Designing a minibinder against a Leeia MmcQ/YjbR family protein

This site asks a binder to cover exposed aromatic and aliphatic side chains while also accommodating the lysines, arginines and glutamates around them. Burying nonpolar surface is generally favorable, but any polar group buried along with it needs a partner to replace the water it loses. The target is an MmcQ/YjbR family DNA-binding protein from Leeia, and the binder has 92 residues. All structures and binding outcomes here are computed predictions, with no experiment behind them.

Target sequence: MNIHRLLAHCRTLPGVQEDVKWGNAHCCMVAEKLFAIIRLDERGQPQAAMSIKVDSHRFLELSDLPGIQPAPYLARNHWLLLEADCVLPDEEVEALISRSWHLIASRLPKRQRETLGLA

Starting binder: GGGLSEEEQEDREMKHDAQIMFLDGFMAEAYRLLAEGRMTRELAEKYIANLEKNKRDFEEYRETNPRRAALYQFVIEKLEAVIAALRAFLAQ

Modelled complex:
Amino acid sequence: MNIHRLLAHCRTLPGVQEDVKWGNAHCCMVAEKLFAIIRLDERGQPQAAMSIKVDSHRFLELSDLPGIQPAPYLARNHWLLLEADCVLPDEEVEALISRSWHLIASRLPKRQRETLGLA
Amino acid sequence: GGGLSEEEQEDREMKHDAQIMFLDGFMAEAYRLLAEGRMTRELAEKYIANLEKNKRDFEEYRETNPRRAALYQFVIEKLEAVIAALRAFLAQ
């Protein structure tokens, strides 16, 4: 897992906001709603692990893959923790990040969706 | 009318749960460094400051979300325990 490549992908998504919360959580958001979360080390560098939202119908199948597990406390919201040894290639993780963004953005009020290029 | 919509309430609670997930990892790291004899005074002071700030967050969440007050109280108690361990380290 190349965490810097994955963060760069987050930054390509429409309306992305970034902030560090709780002392060491790098939060990627759209309209102040989380779609990806990365832990930072004590030097402020991203660790090779990422939490994202997935489709409810894919949650169980993805959570059974090597290097992927339900995100602690967030499993009921269909969040997964993708670890450094995640079996998925980075381009598939990028697609999941884009899907996480879409799952979050699609629930926004119509005006905000239109601003982001959604119907 | 000052209440949150159902969706806004769910998002707020999800953010609180994400905060708990990160704090559990942070507390586990603190306990590990203490147990291994690798905690430093400088790092302990930084950890206490962060943990106390987060504890104040959960004190507010407990007062503003009674349905989840028991969960937030449990988080507060875990934070208090690790802060006490770090303060004991600083006192030696």

The starting design binds mainly through its first helix in the model. Binder F22 lies among target W22, N24, A25, I37, I38 and R39, while binder M14 and M21 flank target L74. Binder D17, I20 and D24 line up along target Y73, and binder D11 pairs with target K33. Each variant is made from the running best, initially this design, and compared with it. Substitutions always refer to the binder and lie in the first helix unless noted.

1. E10K with M21V greatly reduces predicted binding. Position 10 has no lasting contact with the target as either residue. Binder M21 reaches target A71, P72 and L74, whereas the shorter, branched valine meets P72 and Y73, and binder D24 loses its hold on Y73. Poorer coverage of this target loop is a plausible cause, although the charge reversal at position 10 may contribute.

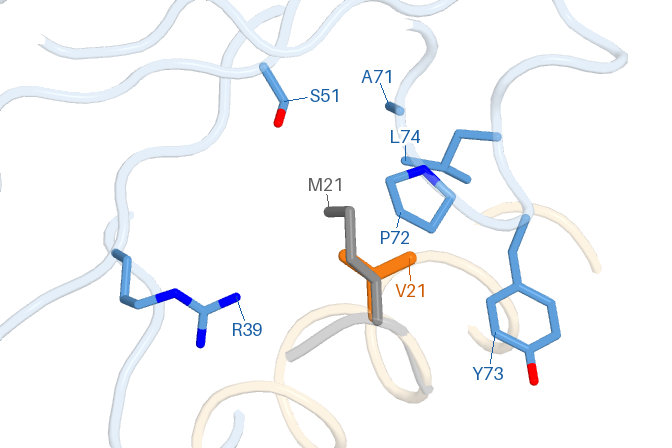
M21V, with the old side chain in gray, the new one in orange and target residues, including A71, P72, Y73 and L74, in blue. Here and below, any dashes link polar atoms that lie close in one sampled model; some don't hold up in repeat predictions, and the text doesn't count them.

2. With M21Q alone, predicted binding is reduced. Glutamine keeps the contact with target P72 and adds a hydrogen bond to S51, but gives up A71 and L74. Binder M14 also separates from target W79, and binder N50, in the second helix, loses its hydrogen bond to the backbone of target W22. In this setting, the new polar contact apparently does not make up for these losses.

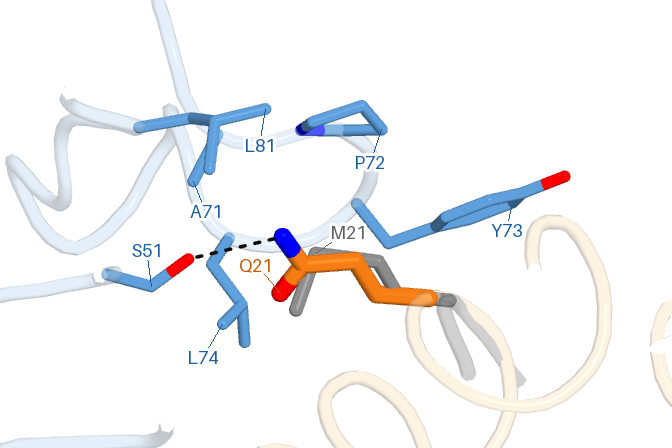
M21Q shown with target S51, A71, P72 and L74.

3. The pair M14A and D17N reduces predicted binding. Binder M14 lies against target L34, L74 and W79, while alanine only grazes L74 and N77. Binder N17 stays against target Y73 and adds a hydrogen bond to its backbone. The space vacated at position 14 seems the likelier problem, but neither substitution is tested alone.

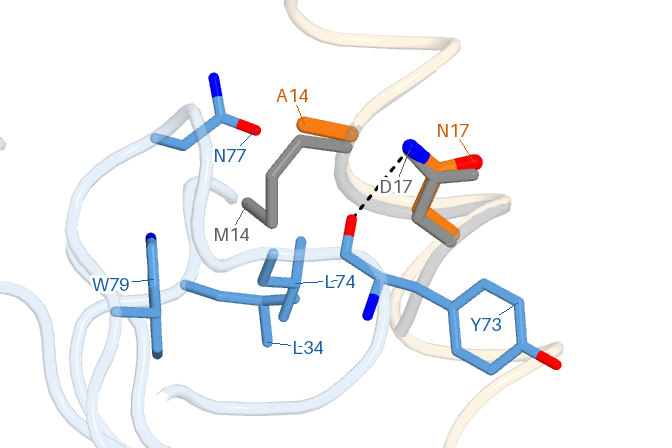
M14A and D17N shown with target L34, Y73, L74, N77 and W79.

4. I20R leaves predicted binding essentially unchanged, and the running best is retained. Arginine rests against target Y73 as isoleucine does. Its hydrocarbon stem can probably supply a similar surface while the charged tip stays in water.

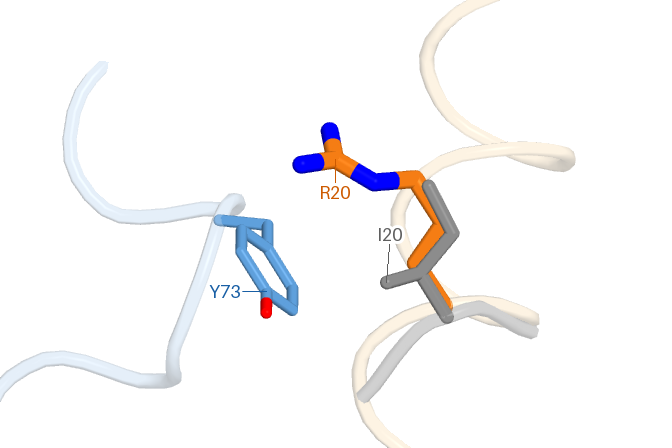
I20R beside target Y73.

5. Predicted binding is reduced by Q19E with F26Y. Binder E19 keeps glutamine's contact with target W22 and adds a hydrogen bond to it. Binder Y26 settles against target G23 and N24, where phenylalanine only brushes N24 and R39. Elsewhere, binder M21 leaves target L74 and binder D24 lies less closely against Y73, so gains on one side of the site may come at the expense of the other.

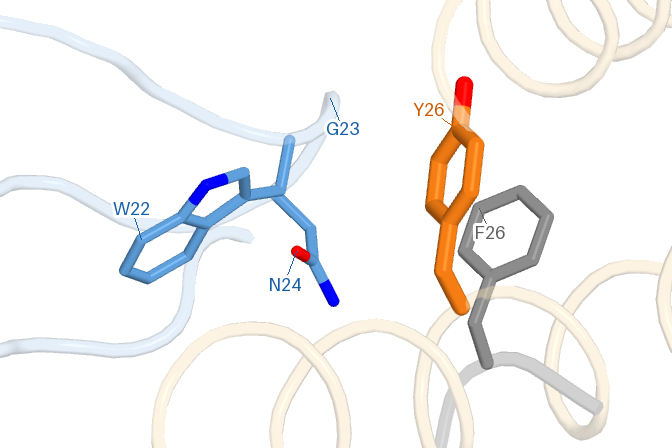
F26Y shown with target W22, G23 and N24.

6. A18D brings a large reduction in predicted binding. Binder A18 sits against target W22 and L74. Aspartate meets W22 and L34 instead, and the binder shifts on the target, breaking the salt bridge from binder D11 to target K33 and pulling binder M14 off L34 and L74. A larger side chain carrying an unpaired charge is probably hard to accommodate in this nonpolar spot.

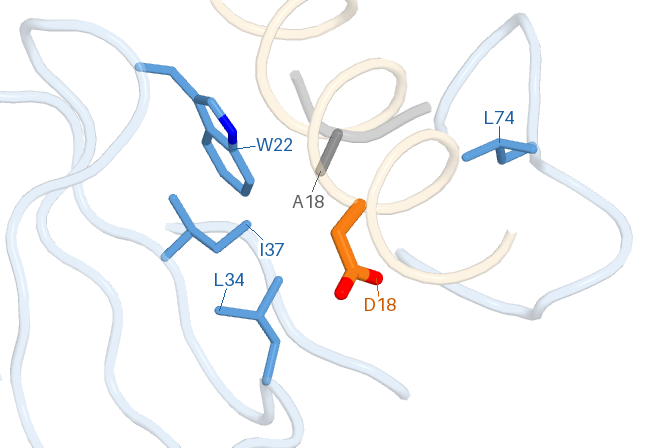
A18D among target W22, L34, I37 and L74.

7. With D24F, predicted binding is reduced. Phenylalanine still touches target Y73 but cannot replace the aspartate's hydrogen bond to it, and the bond from binder N50 to target W22 also disappears. The result suggests that a polar partner serves this tyrosine better here than a second ring does.

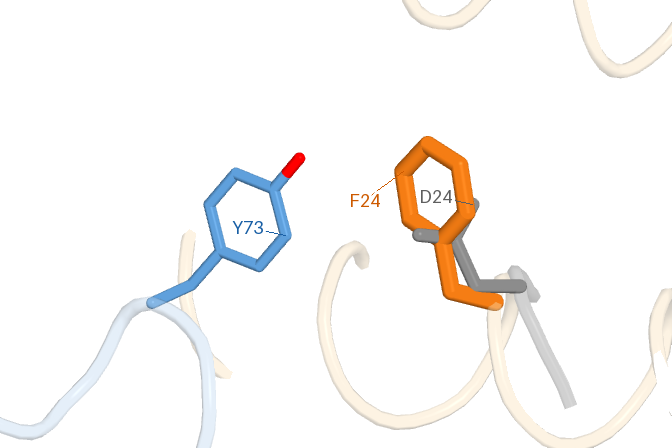
D24F beside target Y73.

8. I20P together with M21E reduces predicted binding sharply. The original residues cover target A71, P72, Y73 and L74 between them, but neither replacement keeps a stable contact. The binder moves, and its D11, M14 and D17 lose target K33, L34 and Y73, respectively. Proline lacks the backbone NH that a helix needs, and glutamate brings charge to a largely nonpolar patch, so either could be responsible.

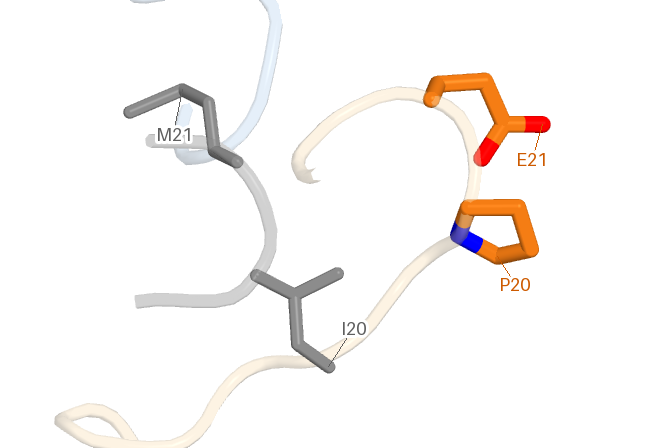
I20P and M21E, with the old binder overlaid on the new pose and no target residue near enough to draw.

9. Predicted binding is about the same with M21R, which is not carried forward. Arginine trades target A71 and L74 for Y73, keeps P72 and hydrogen bonds to S51. Binder D11 gains a salt bridge to target R107, while binder M14 loses L34 and W79 and binder D17 loses Y73. These changes may roughly cancel, and the result suggests that position 21 can accept a long polar side chain.

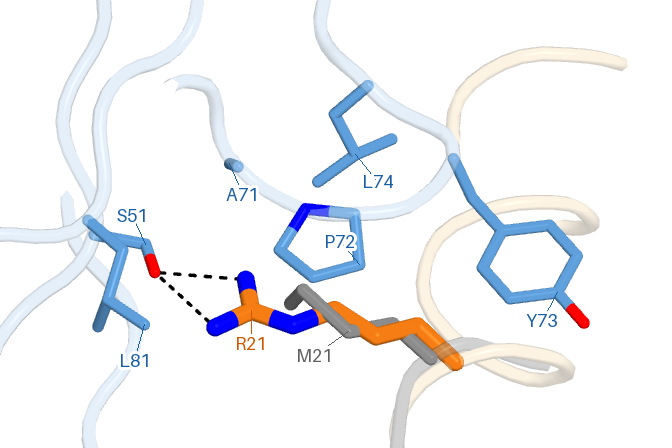
M21R shown with target S51, P72, Y73 and L74.

10. Q19M reduces predicted binding. Methionine lies against target W22 just as glutamine does, and no other contact changes, so the contacts do not explain the result.

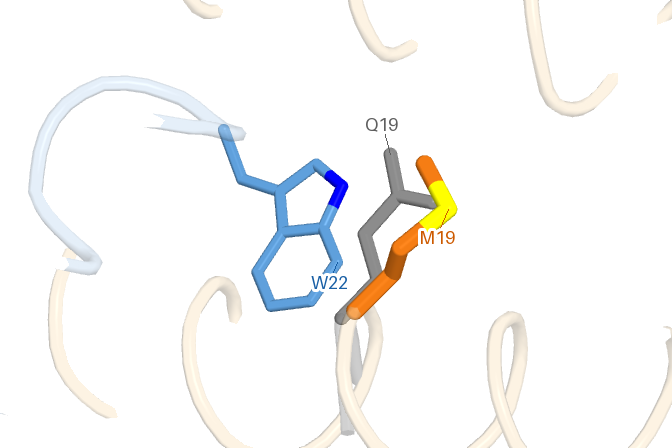
Q19M beside target W22.

11. Combining E7R and F26A leaves predicted binding roughly unchanged, and neither is kept. Binder E7 has only a glancing contact with target R107. Arginine hydrogen bonds to that residue's backbone but also brings positive charges close together, which may offset the gain. Binder A26 just brushes target R39, and the ring it replaces is itself marginal, which may be why its removal is tolerated.

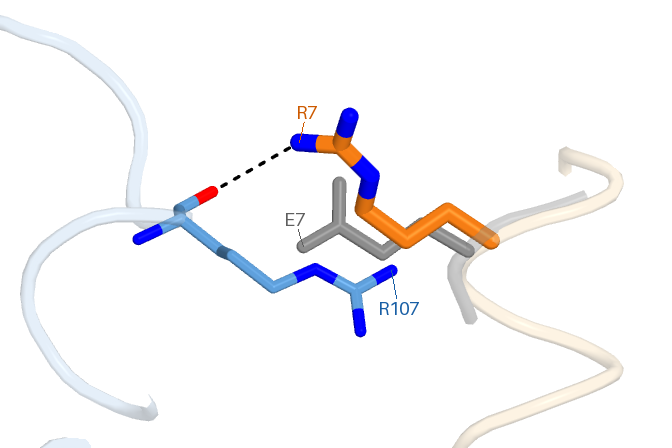
E7R beside target R107.

12. G25F improves predicted binding and becomes the running best. Glycine scarcely reaches target R39, whereas phenylalanine lies against both R39 and L81. The ring probably fills vacant space between the arginine and the leucine, and replacing glycine may also steady the helix. The backbone hydrogen bond of binder F22 moves from target R39 to N24. Binder M21 loses target L74 and binder N50 loses its bond to W22, so neither contact appears essential.

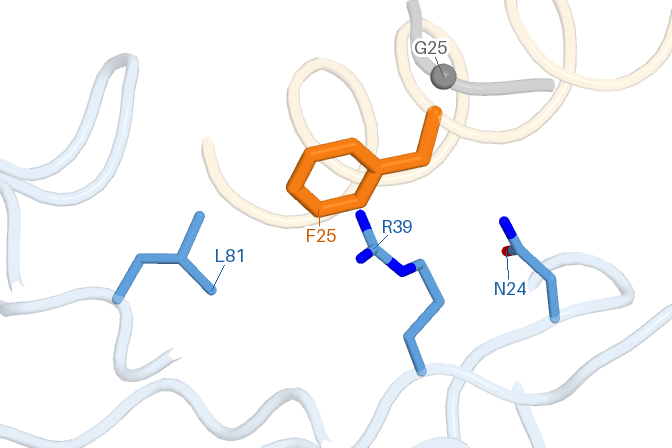
G25F shown with target N24, R39 and L81.

13. On the new running best, A18V reduces predicted binding. Alanine now touches only target W22, while valine also reaches L34, I37 and L74. Target L74 regains binder M21 but loses binder M14. Despite the broader contact, valine may crowd the interface, and its branched shape is less suited to a helix. Together with A18D, this points to a preference for a small residue here.

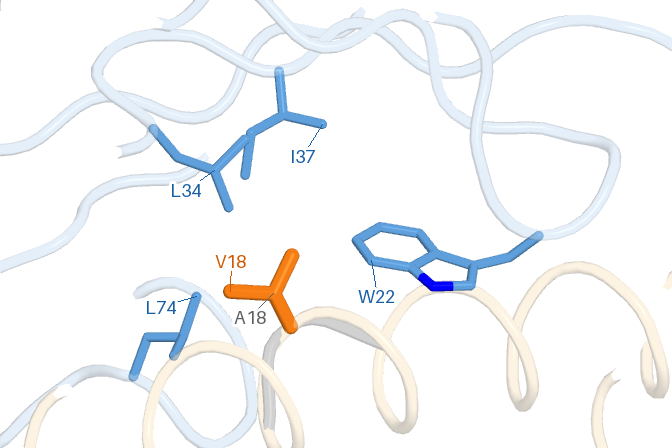
A18V among target W22, L34, I37 and L74.

14. Predicted binding is improved by M14E with M21Q, and both join G25F in the running best. Binder E14 exchanges methionine's contacts with target L34 and L74 for a salt bridge to K53, a hydrogen bond to W79 and contact with N77. Binder Q21 leaves target A71, keeps P72 and hydrogen bonds to S51. Binder D11 also gains target R107, D17 gains L74 and N50 gains G23. Because M21Q alone reduces predicted binding in variant 2, the well-partnered glutamate is the likelier source of the gain. It is never tested alone, however, and binder F25 may change how glutamine fits.

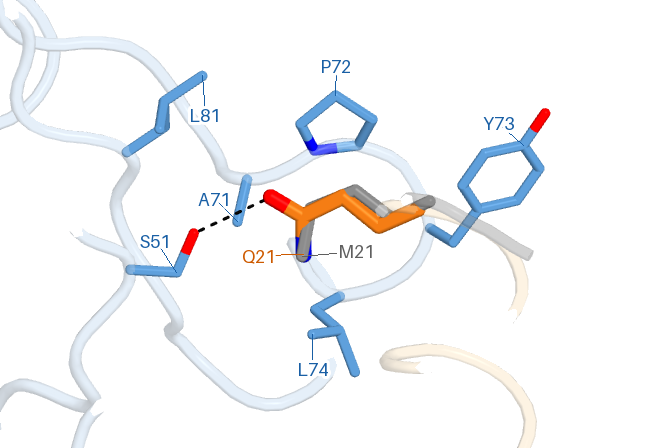
M21Q shown with target S51, A71, P72 and L81.

15. F25Q with E29R greatly reduces predicted binding. Binder Q25 stays against target R39 and hydrogen bonds to it, but no longer reaches L81. Binder R29 turns a like-charge approach to target E42 into a salt bridge, while binder F22 loses its backbone bond to target N24. Given variant 12, removal of the ring is the probable cause, and the new polar contacts do not compensate.

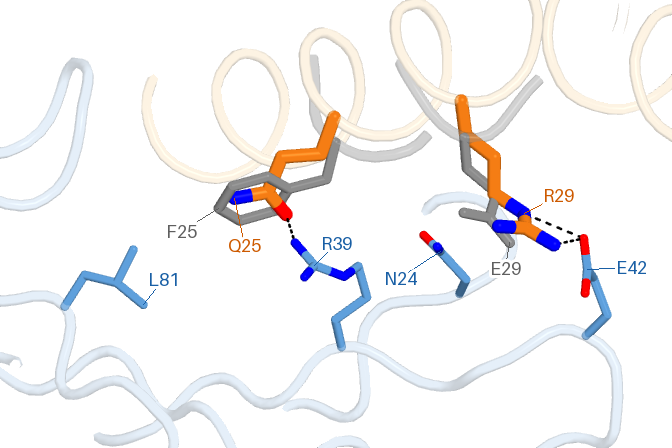
F25Q and E29R shown with target N24, R39, E42 and L81.

16. Pairing D11Q with L43N, in the second helix, lowers predicted binding by a wide margin. Binder D11 forms salt bridges with target K33 and R107, whereas neutral glutamine keeps only a hydrogen bond to K33. Binder L43 rests against target E42, a contact that asparagine does not maintain, and binder F22 loses target I38. The missing charge pairing may matter, but so may the missing leucine, which could also support the binder's own fold.

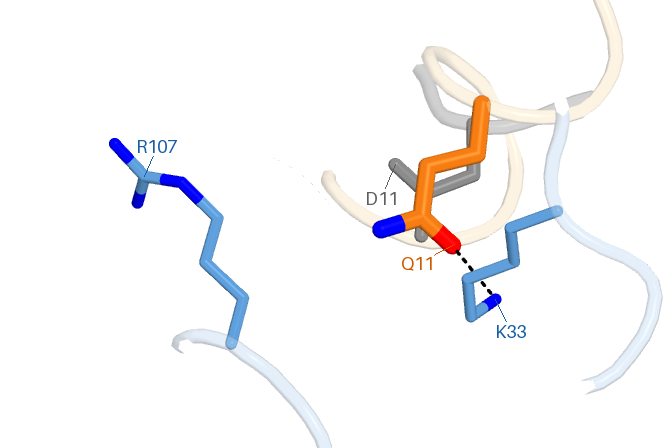
D11Q shown with target K33 and R107.

The best design overall is variant 14, which carries M14E, M21Q and G25F. Its predicted binding is greatly improved over the start, and its interface is modelled with confidence.

Final binder: GGGLSEEEQEDREEKHDAQIQFLDFFMAEAYRLLAEGRMTRELAEKYIANLEKNKRDFEEYRETNPRRAALYQFVIEKLEAVIAALRAFLAQ

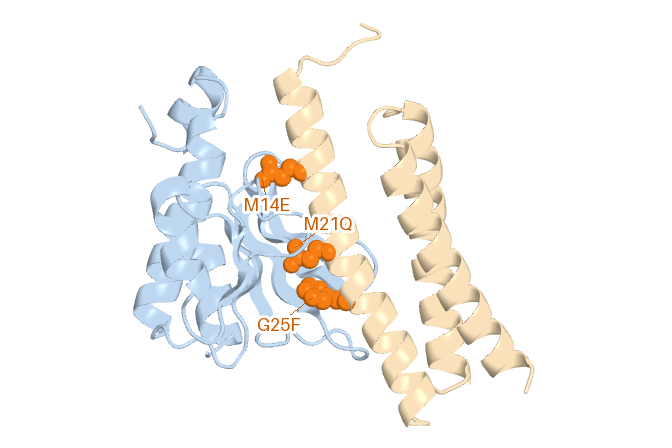
The final complex, with the target in pale blue, the binder in pale orange and the side chains that differ from the start as orange spheres.

The predictions favor a helix with an aromatic center and well-matched polar residues along it. Binder F22, never varied here, occupies the patch around target W22, I37 and I38, and a second ring at binder position 25 covers target R39 and L81. Toward the start of the helix, acidic side chains meet the target's basic ones: binder E7 with R107, D11 with K33 and R107, E14 with K53, and D17 with R76. Binder position 18 does best with small alanine, position 19 with glutamine, and position 24 with aspartate bonded to target Y73. Glutamine at binder position 21 reaches target S51, but is favored only in the company of binder E14 and F25. Binder position 20 tolerates arginine, and position 26 appears to tolerate alanine.

The predictions argue against bulk or charge at binder position 18 and against replacing the hydrogen bond at position 24 with a ring. Combined substitutions also caution against proline within the helix, valine or glutamate at position 21, alanine at 14, and giving up the ring at 25, the charge at 11 or the leucine at 43. An added hydrogen bond or salt bridge often fails to improve predicted binding when neighboring contacts are lost along with it.